The target was ribonuclease H from leotiomyceta.

Target sequence: MVYSMRIYVDGACRHNGKPWAKGVSACVIKNRNSGYKGWTRLLPLNPRPTNQRTEIDAIILALEQALQRYEELNGYPSLDVLIHSDSRYAVNCMEDWVYKWSSNGWLNTRGEEVVNRDIIQKASGLDDELKELGSVSYVWIPREENGEADGLCNERLDKEEREEREQENNRYTSDDSDDYYY

Starting nanobody, numbered sequentially along its chain: EVQLVESGGGVVQPGGSLRLSCAASGFDISVFSLYWYRQAAGIERELIASIGILGRTKYADSVKGRFTISRDNSENTMYLQMNSLRAEDTGLYYCVKKEYRRGRRGEREKDFHWGQGTLVTVSS

This is the structural model for those sequences.
Amino acid sequence: MVYSMRIYVDGACRHNGKPWAKGVSACVIKNRNSGYKGWTRLLPLNPRPTNQRTEIDAIILALEQALQRYEELNGYPSLDVLIHSDSRYAVNCMEDWVYKWSSNGWLNTRGEEVVNRDIIQKASGLDDELKELGSVSYVWIPREENGEADGLCNERLDKEEREEREQENNRYTSDDSDDYYY
Amino acid sequence: EVQLVESGGGVVQPGGSLRLSCAASGFDISVFSLYWYRQAAGIERELIASIGILGRTKYADSVKGRFTISRDNSENTMYLQMNSLRAEDTGLYYCVKKEYRRGRRGEREKDFHWGQGTLVTVSS
Repeated sequence: MVYSMRIYVDGACRHNGKPWAKGVSACVIKNRNSGYKGWTRLLPLNPRPTNQRTEIDAIILALEQALQRYEELNGYPSLDVLIHSDSRYAVNCMEDWVYKWSSNGWLNTRGEEVVNRDIIQKASGLDDELKELGSVSYVWIPREENGEADGLCNERLDKEEREEREQENNRYTSDDSDDYYY
Repeated sequence: EVQLVESGGGVVQPGGSLRLSCAASGFDISVFSLYWYRQAAGIERELIASIGILGRTKYADSVKGRFTISRDNSENTMYLQMNSLRAEDTGLYYCVKKEYRRGRRGEREKDFHWGQGTLVTVSS
């Protein structure tokens, strides 16, 4: 018995390179009955979010949701998980580069620790755990084929910015000063 | 250097309790699944409990309901709470980290890192 999961992931980072960068990851699981479920998550502020980190966190989110879904299934089926990403970086990390890094102690060609090791190694650990339950594969797709996950990222970031603006306005007491346009 | 150090073993009467600890160094346990194995005299090592990265636990039938595996990522330590101990629980208890790599043809290969073990003796 095989249970198939088709998952689409995306990451987004606003104000990349700034101390106030905001990162979000999203995943969408499409089921055979043409419905879907989506999740989003903000990245921590430290380490500072980057576009690359959001794409890896999106894979982590997908792997977490796949493991949770497995625990809801009866009969202990074998899994067949296919994760779609529009990040060649993220796909290369998961399908190729972790293979080398796990064997060499997580060192790049300069002999230094692999950039983003912390988050990539977490993704790799979850991938290993899920592969005890079946197969997991990663495929690159063009951005225009990833609209649902991209949309969730943008919706979450828009919500967070709206809430921050509202919170900033609420800090000021009523007076004639016009601080809110900061 | 990767190290796994078990502690908390000892002599206990049937029905008693022990809590084993596995202190890890040289790696971050939060990105690995972790395992307890035991070995009674003359018998092959037996997987008795596992805990996943998200906290999913699995137990051998022989210990279900009596043993509880847990992890504290902030202390880089895994635990095994053993209750209602029986004589057949006597043995060396090991904590284990599995490392997975992909073989040349895409197959998964396991590599195990074992602690030295802590002895649990259940006797009246």

All structures and binding outcomes here were predicted by computation rather than measured.

## Round 1: positions 33 and 53

S33L+I53L was expected to enhance affinity and became the current lead. In CDR1, S33 had hydrogen-bonded to target E129, whereas the larger leucine lay against both E129 and E132. Glutamate has a short hydrocarbon stem, which may have suited a nonpolar neighbor. In CDR2, L53 kept isoleucine's packing against target G125 and L126 and its backbone hydrogen bond to E129. Either mutation could have supplied the gain.

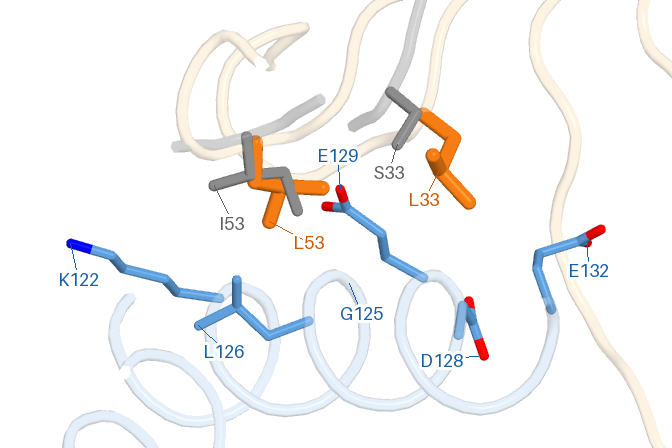
S33L and I53L near target G125, L126, E129 and E132, with old side chains gray, new ones orange and target residues blue. Here and below, any dashes link polar atoms that lie close in one sampled model; the description keeps to bonds found in a majority of the models.

## Round 2: positions 33 and 101

L33R+R101V reduced predicted affinity and was dropped. R33 formed a salt bridge with target E129 but gave up E132. In CDR3, valine settled against target S102, where arginine had only grazed Y99 and S103. Even with a new charge pair, the combination fell short.

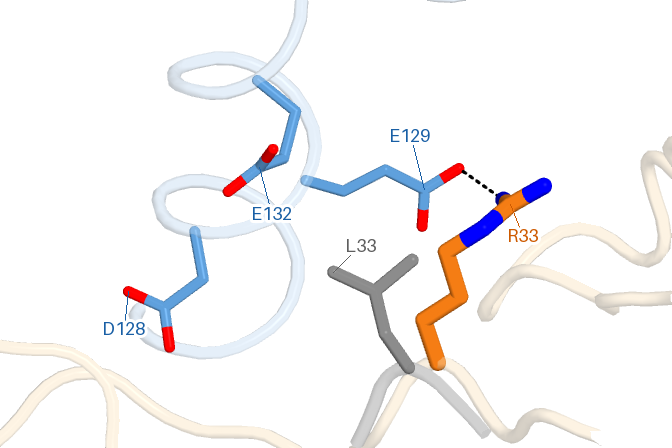
L33R beside target D128, E129 and E132.

## Round 3: positions 99 and 101

With E99Q+R101I, expected affinity was enhanced, and both mutations joined the current lead. Q99, like E99, hardly reached the target, but I101 rested against target S102 and S103, replacing arginine's glancing contacts. Binder K98 gained a salt bridge to target E132, and binder R102 a hydrogen bond between its backbone and that of target Y99. Together, the mutations may have seated CDR3 more closely.

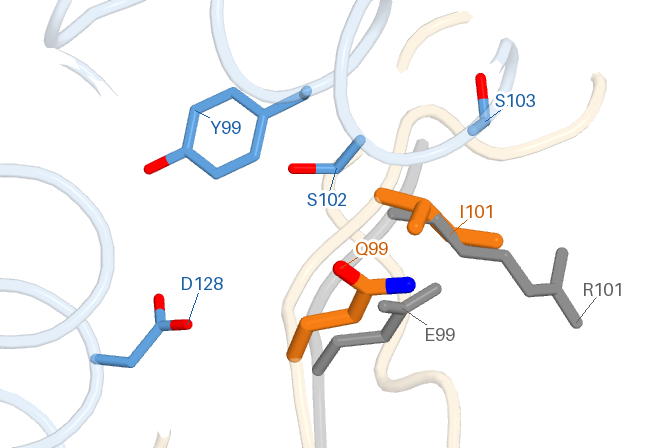
E99Q and R101I near target Y99, S102, S103 and D128.

## Round 4: positions 29 and 104

I29L+R104P left predicted affinity essentially unchanged and was not kept. Neither position held a lasting contact with the target before or after, which probably explains the tolerance.

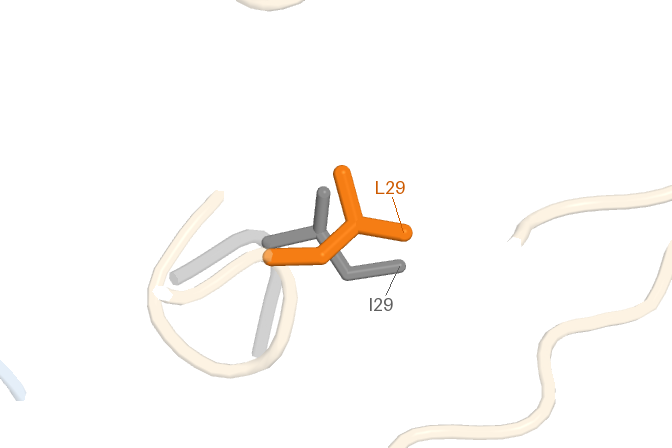
I29L, with no target residue close enough to draw.

## Round 5: positions 101 and 108

I101Q+R108V was expected to reduce affinity, so the lead stood. Polar Q101 only brushed target S102, giving up isoleucine's packing. R108 had paired with target E95 and leaned on Y99, albeit near the like charge of K131; the short valine kept none of these contacts. The bridge from binder K98 to target E132 also disappeared.

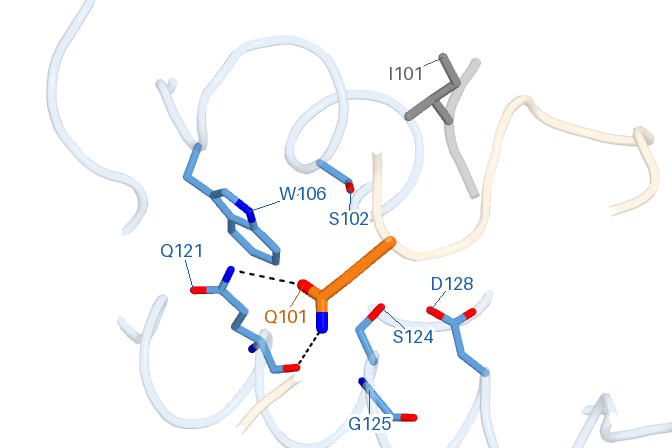
I101Q near target S102 and W106, with the old binder overlaid on the new pose.

## Round 6: positions 33 and 56

Predicted affinity held steady with L33Y+R56F, and the lead was retained. Y33 covered target E129 and E132 as leucine had. F56 traded arginine's salt bridge with target E71 for broader packing across L67, Q68 and E71, while binder K110 gained a bridge to target E132. Gains and losses may have canceled.

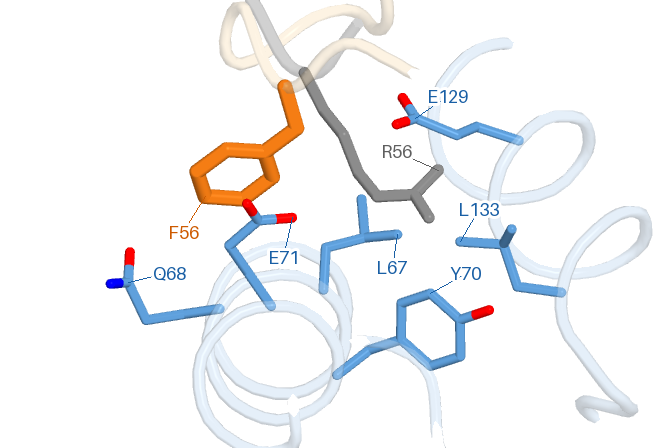
R56F beside target L67, Q68 and E71.

## Round 7: positions 54 and 101

L54N+I101V lowered expected affinity and was set aside. L54 had nestled against target E64, L67 and L126, whereas asparagine offered just a hydrogen bond to E64. Since V101 still met target S102 and S103, lost hydrophobic contact at binder position 54 is a plausible cause.

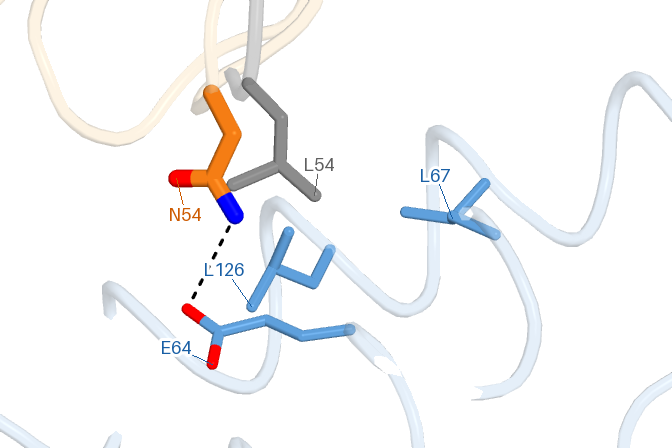
L54N among target E64, L67 and L126.

## Round 8: positions 53 and 101

Restoring two starting residues, L53I+I101R was expected to reduce affinity sharply and was rejected. I53 kept leucine's partners, but R101 merely skimmed target Y99 and S103. The pose shifted, and binder R102 lost its backbone bond to target Y99, suggesting a less well seated CDR3.

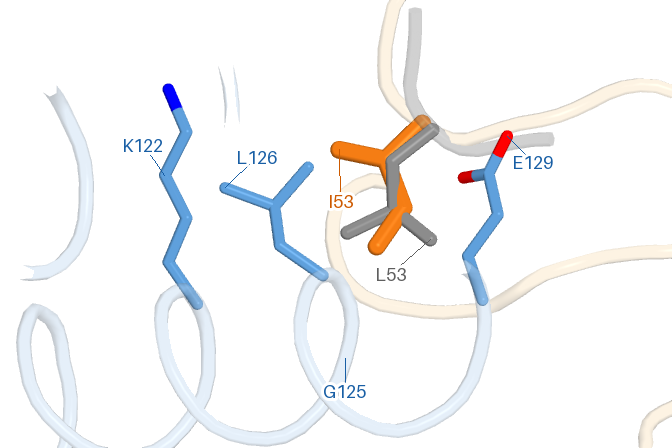
L53I near target G125, L126 and E129.

## Round 9: positions 33 and 52

L33H+G52R greatly reduced predicted affinity, leaving the lead in place. The variant could not be placed reliably, so its contacts are unknown. Binder G52 had sat just within reach of target E129, which binder L33 also touched, and a bulky arginine may have crowded that spot.

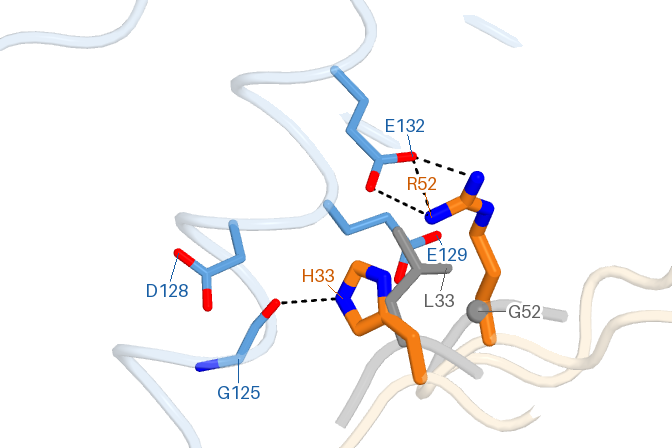
L33H and G52R with target D128, E129 and E132.

## Round 10: positions 31 and 53

V31I+L53I was expected to reduce affinity and was not adopted. I31 still met target Q121 and K122, and I53 kept leucine's contacts. However, binder L33 came away from target E132, and binder L54 from target L126. Small changes in shape may have disturbed the neighbors' fit.

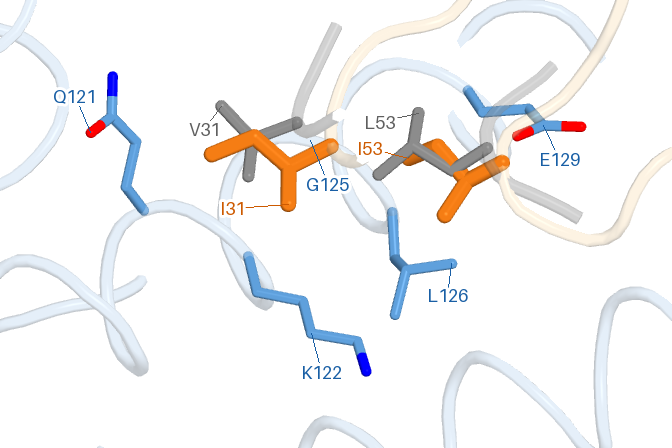
V31I and L53I near target Q121, K122, G125 and L126.

## Round 11: positions 99 and 101

Predicted affinity fell with Q99F+I101R, so the lead stayed. F99 remained as peripheral as glutamine, and R101 again made only faint contact where isoleucine had packed. Binder R102 gained a backbone hydrogen bond to target S103, but binder L33 lost target E132. The new bond apparently could not offset the lost packing.

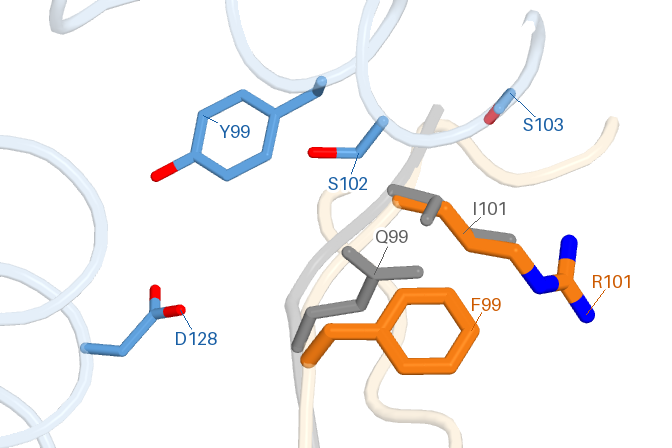
Q99F and I101R near target Y99, S102, S103 and D128.

## Round 12: positions 53 and 108

L53D+R108G was expected to reduce affinity severely and was discarded. No dependable pose emerged to explain why. Aspartate would have put a charge against target G125 and L126, close to acidic E129, while glycine removed the side chain that had paired with target E95.

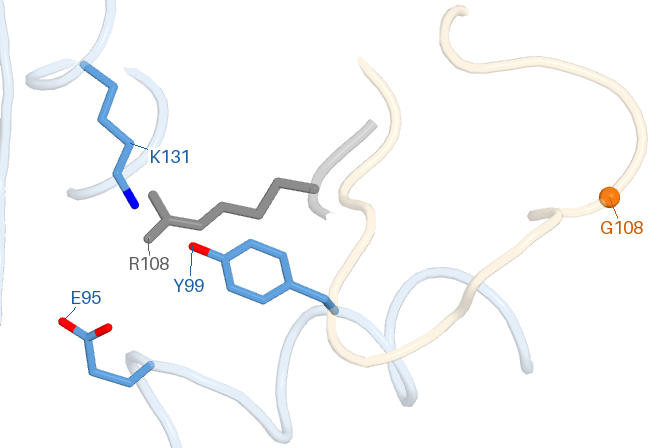
R108G near target E95, Y99 and K131, with the variant overlaid on the earlier pose.

## Round 13: positions 52 and 54

G52K+L54N brought a large drop in predicted affinity and went no further. Its placement was also uncertain. Lysine may have been too large for glycine's niche, and asparagine would have been a poor match for target L67 and L126.

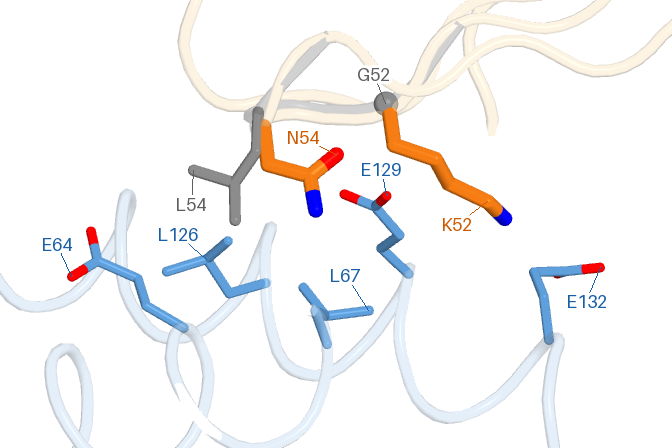
G52K and L54N near target E64, L67, L126 and E129, with the variant overlaid on the earlier pose.

## Round 14: positions 32 and 102

F32L+R102Y strongly reduced expected affinity, and the lead held. Y102 still packed against target Y99 and K100 and hydrogen-bonded to D96, but the neutral ring could not replace arginine's salt bridge, and the backbone bond to target Y99 vanished. L32 lost phenylalanine's light touch on target Q121, and binder L33 slipped off target E132.

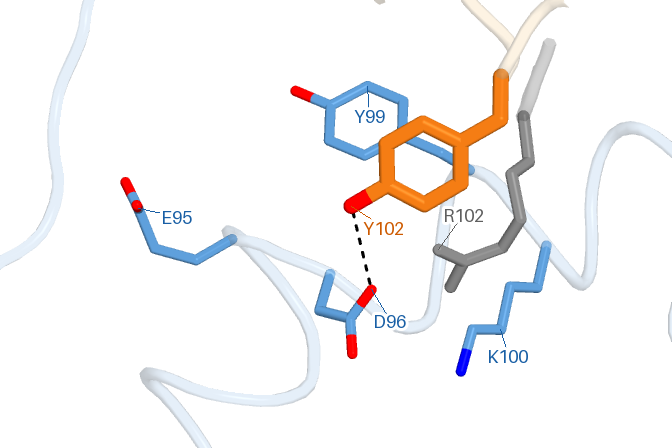
R102Y beside target D96, Y99 and K100.

## Round 15: positions 54 and 101

L54Y+I101D was predicted to reduce affinity greatly and was dropped. Y54 left target L67 but added hydrogen bonds to E64 and K122, and binder Y35 gained one to target E132. Meanwhile, D101 disengaged, and binder R102 lost its bonds to target D96 and Y99. The damage in CDR3 probably outweighed the additions.

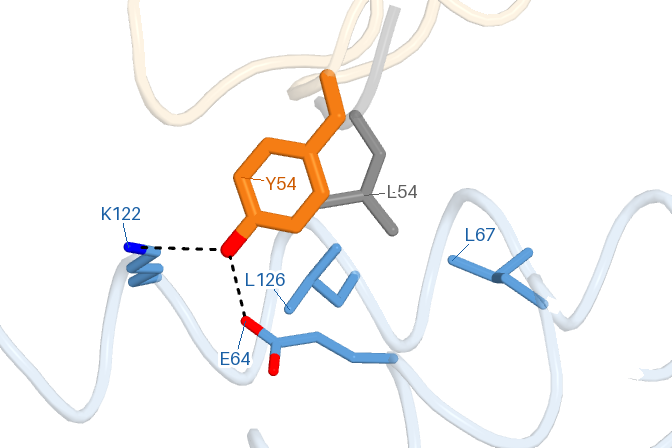
L54Y among target E64, L67, K122 and L126.

## Round 16: positions 56 and 100

R56W+Y100D lowered predicted affinity and was not kept. W56 lay against target Q68 and E71 without arginine's salt bridge. D100 gained a backbone hydrogen bond to target D128 but brought a negative charge close to it, likely causing repulsion. Binder K110 paired with target E132, while binder L33 lost its packing.

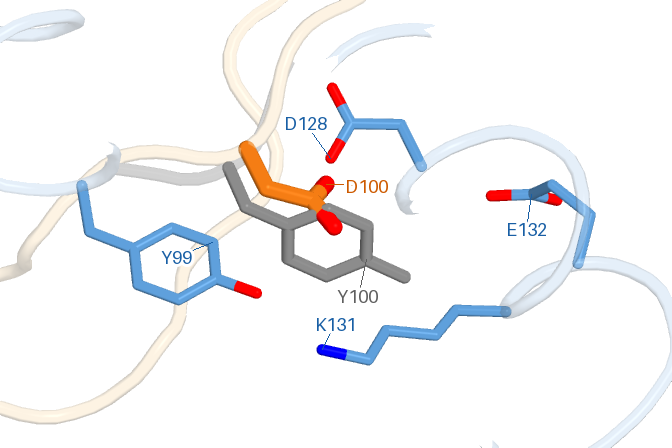
Y100D near target Y99, D128, K131 and E132.

## Round 17: positions 32 and 101

Expected affinity fell steeply with F32Q+I101V, so the lead was unchanged. The contacts do not explain this: Q32 still grazed target Q121, and V101 still met target S102 and S103. Both variants replacing F32 fared very poorly, so its ring may support the nanobody's own loops.

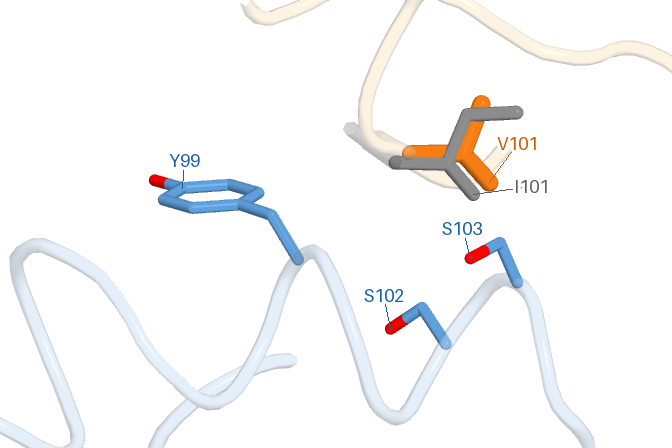
I101V beside target Y99, S102 and S103.

## Round 18: positions 53 and 102

L53I+R102K was expected to reduce affinity and was rejected. Lysine preserved the salt bridge to target D96 and the backbone bond to Y99, but lost the hydrogen bond to D96's backbone and the packing against K100. Arginine's broader tip may offer more than charge alone. I53 kept its partners, though binder L33 lost target E132.

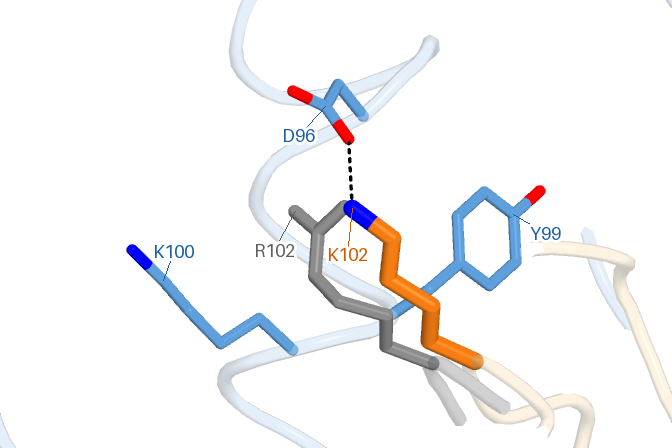
R102K beside target D96, Y99 and K100.

## What this target wants

The best design carried S33L+I53L+E99Q+R101I, from rounds 1 and 3. These mutations were expected to enhance affinity greatly over the start, with moderate confidence in the modelled interface.

Final sequence: EVQLVESGGGVVQPGGSLRLSCAASGFDISVFLLYWYRQAAGIERELIASIGLLGRTKYADSVKGRFTISRDNSENTMYLQMNSLRAEDTGLYYCVKKQYIRGRRGEREKDFHWGQGTLVTVSS

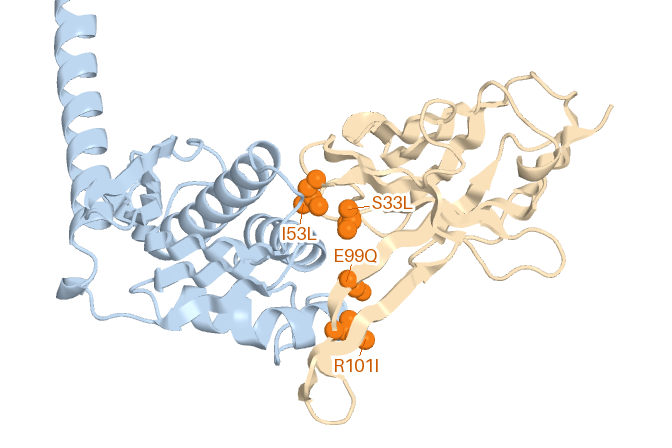
The final complex, with the target pale blue, the binder pale orange and mutated side chains as orange spheres.

Because mutations always came in pairs, preferences at single positions are inferences. The predictions favor nonpolar side chains against the target's helices: binder V31 on target Q121 and K122, L33 on target E129 and E132, L53 on target G125 and L126, L54 on target L67 and L126, and I101 on target S102 and S103. Binder Y100 adds an aromatic ring against target Y99 and D128.

Around that packing, they favor positive residues facing acidic ones. Binder R102 anchors CDR3 at target D96 and Y99, while binder R56, K98 and R108 pair with target E71, E132 and E95, respectively. Tyrosine at binder position 33 and phenylalanine at 56 were tolerated together.

In the binder, the predictions argue against long, charged replacements for G52, loss of the F32 ring, aspartate at 53, 100 or 101, polar residues in place of L54 or I101, and removal of arginine at 102 or 108. An added hydrogen bond or salt bridge repeatedly failed to enhance predicted affinity when existing packing was lost.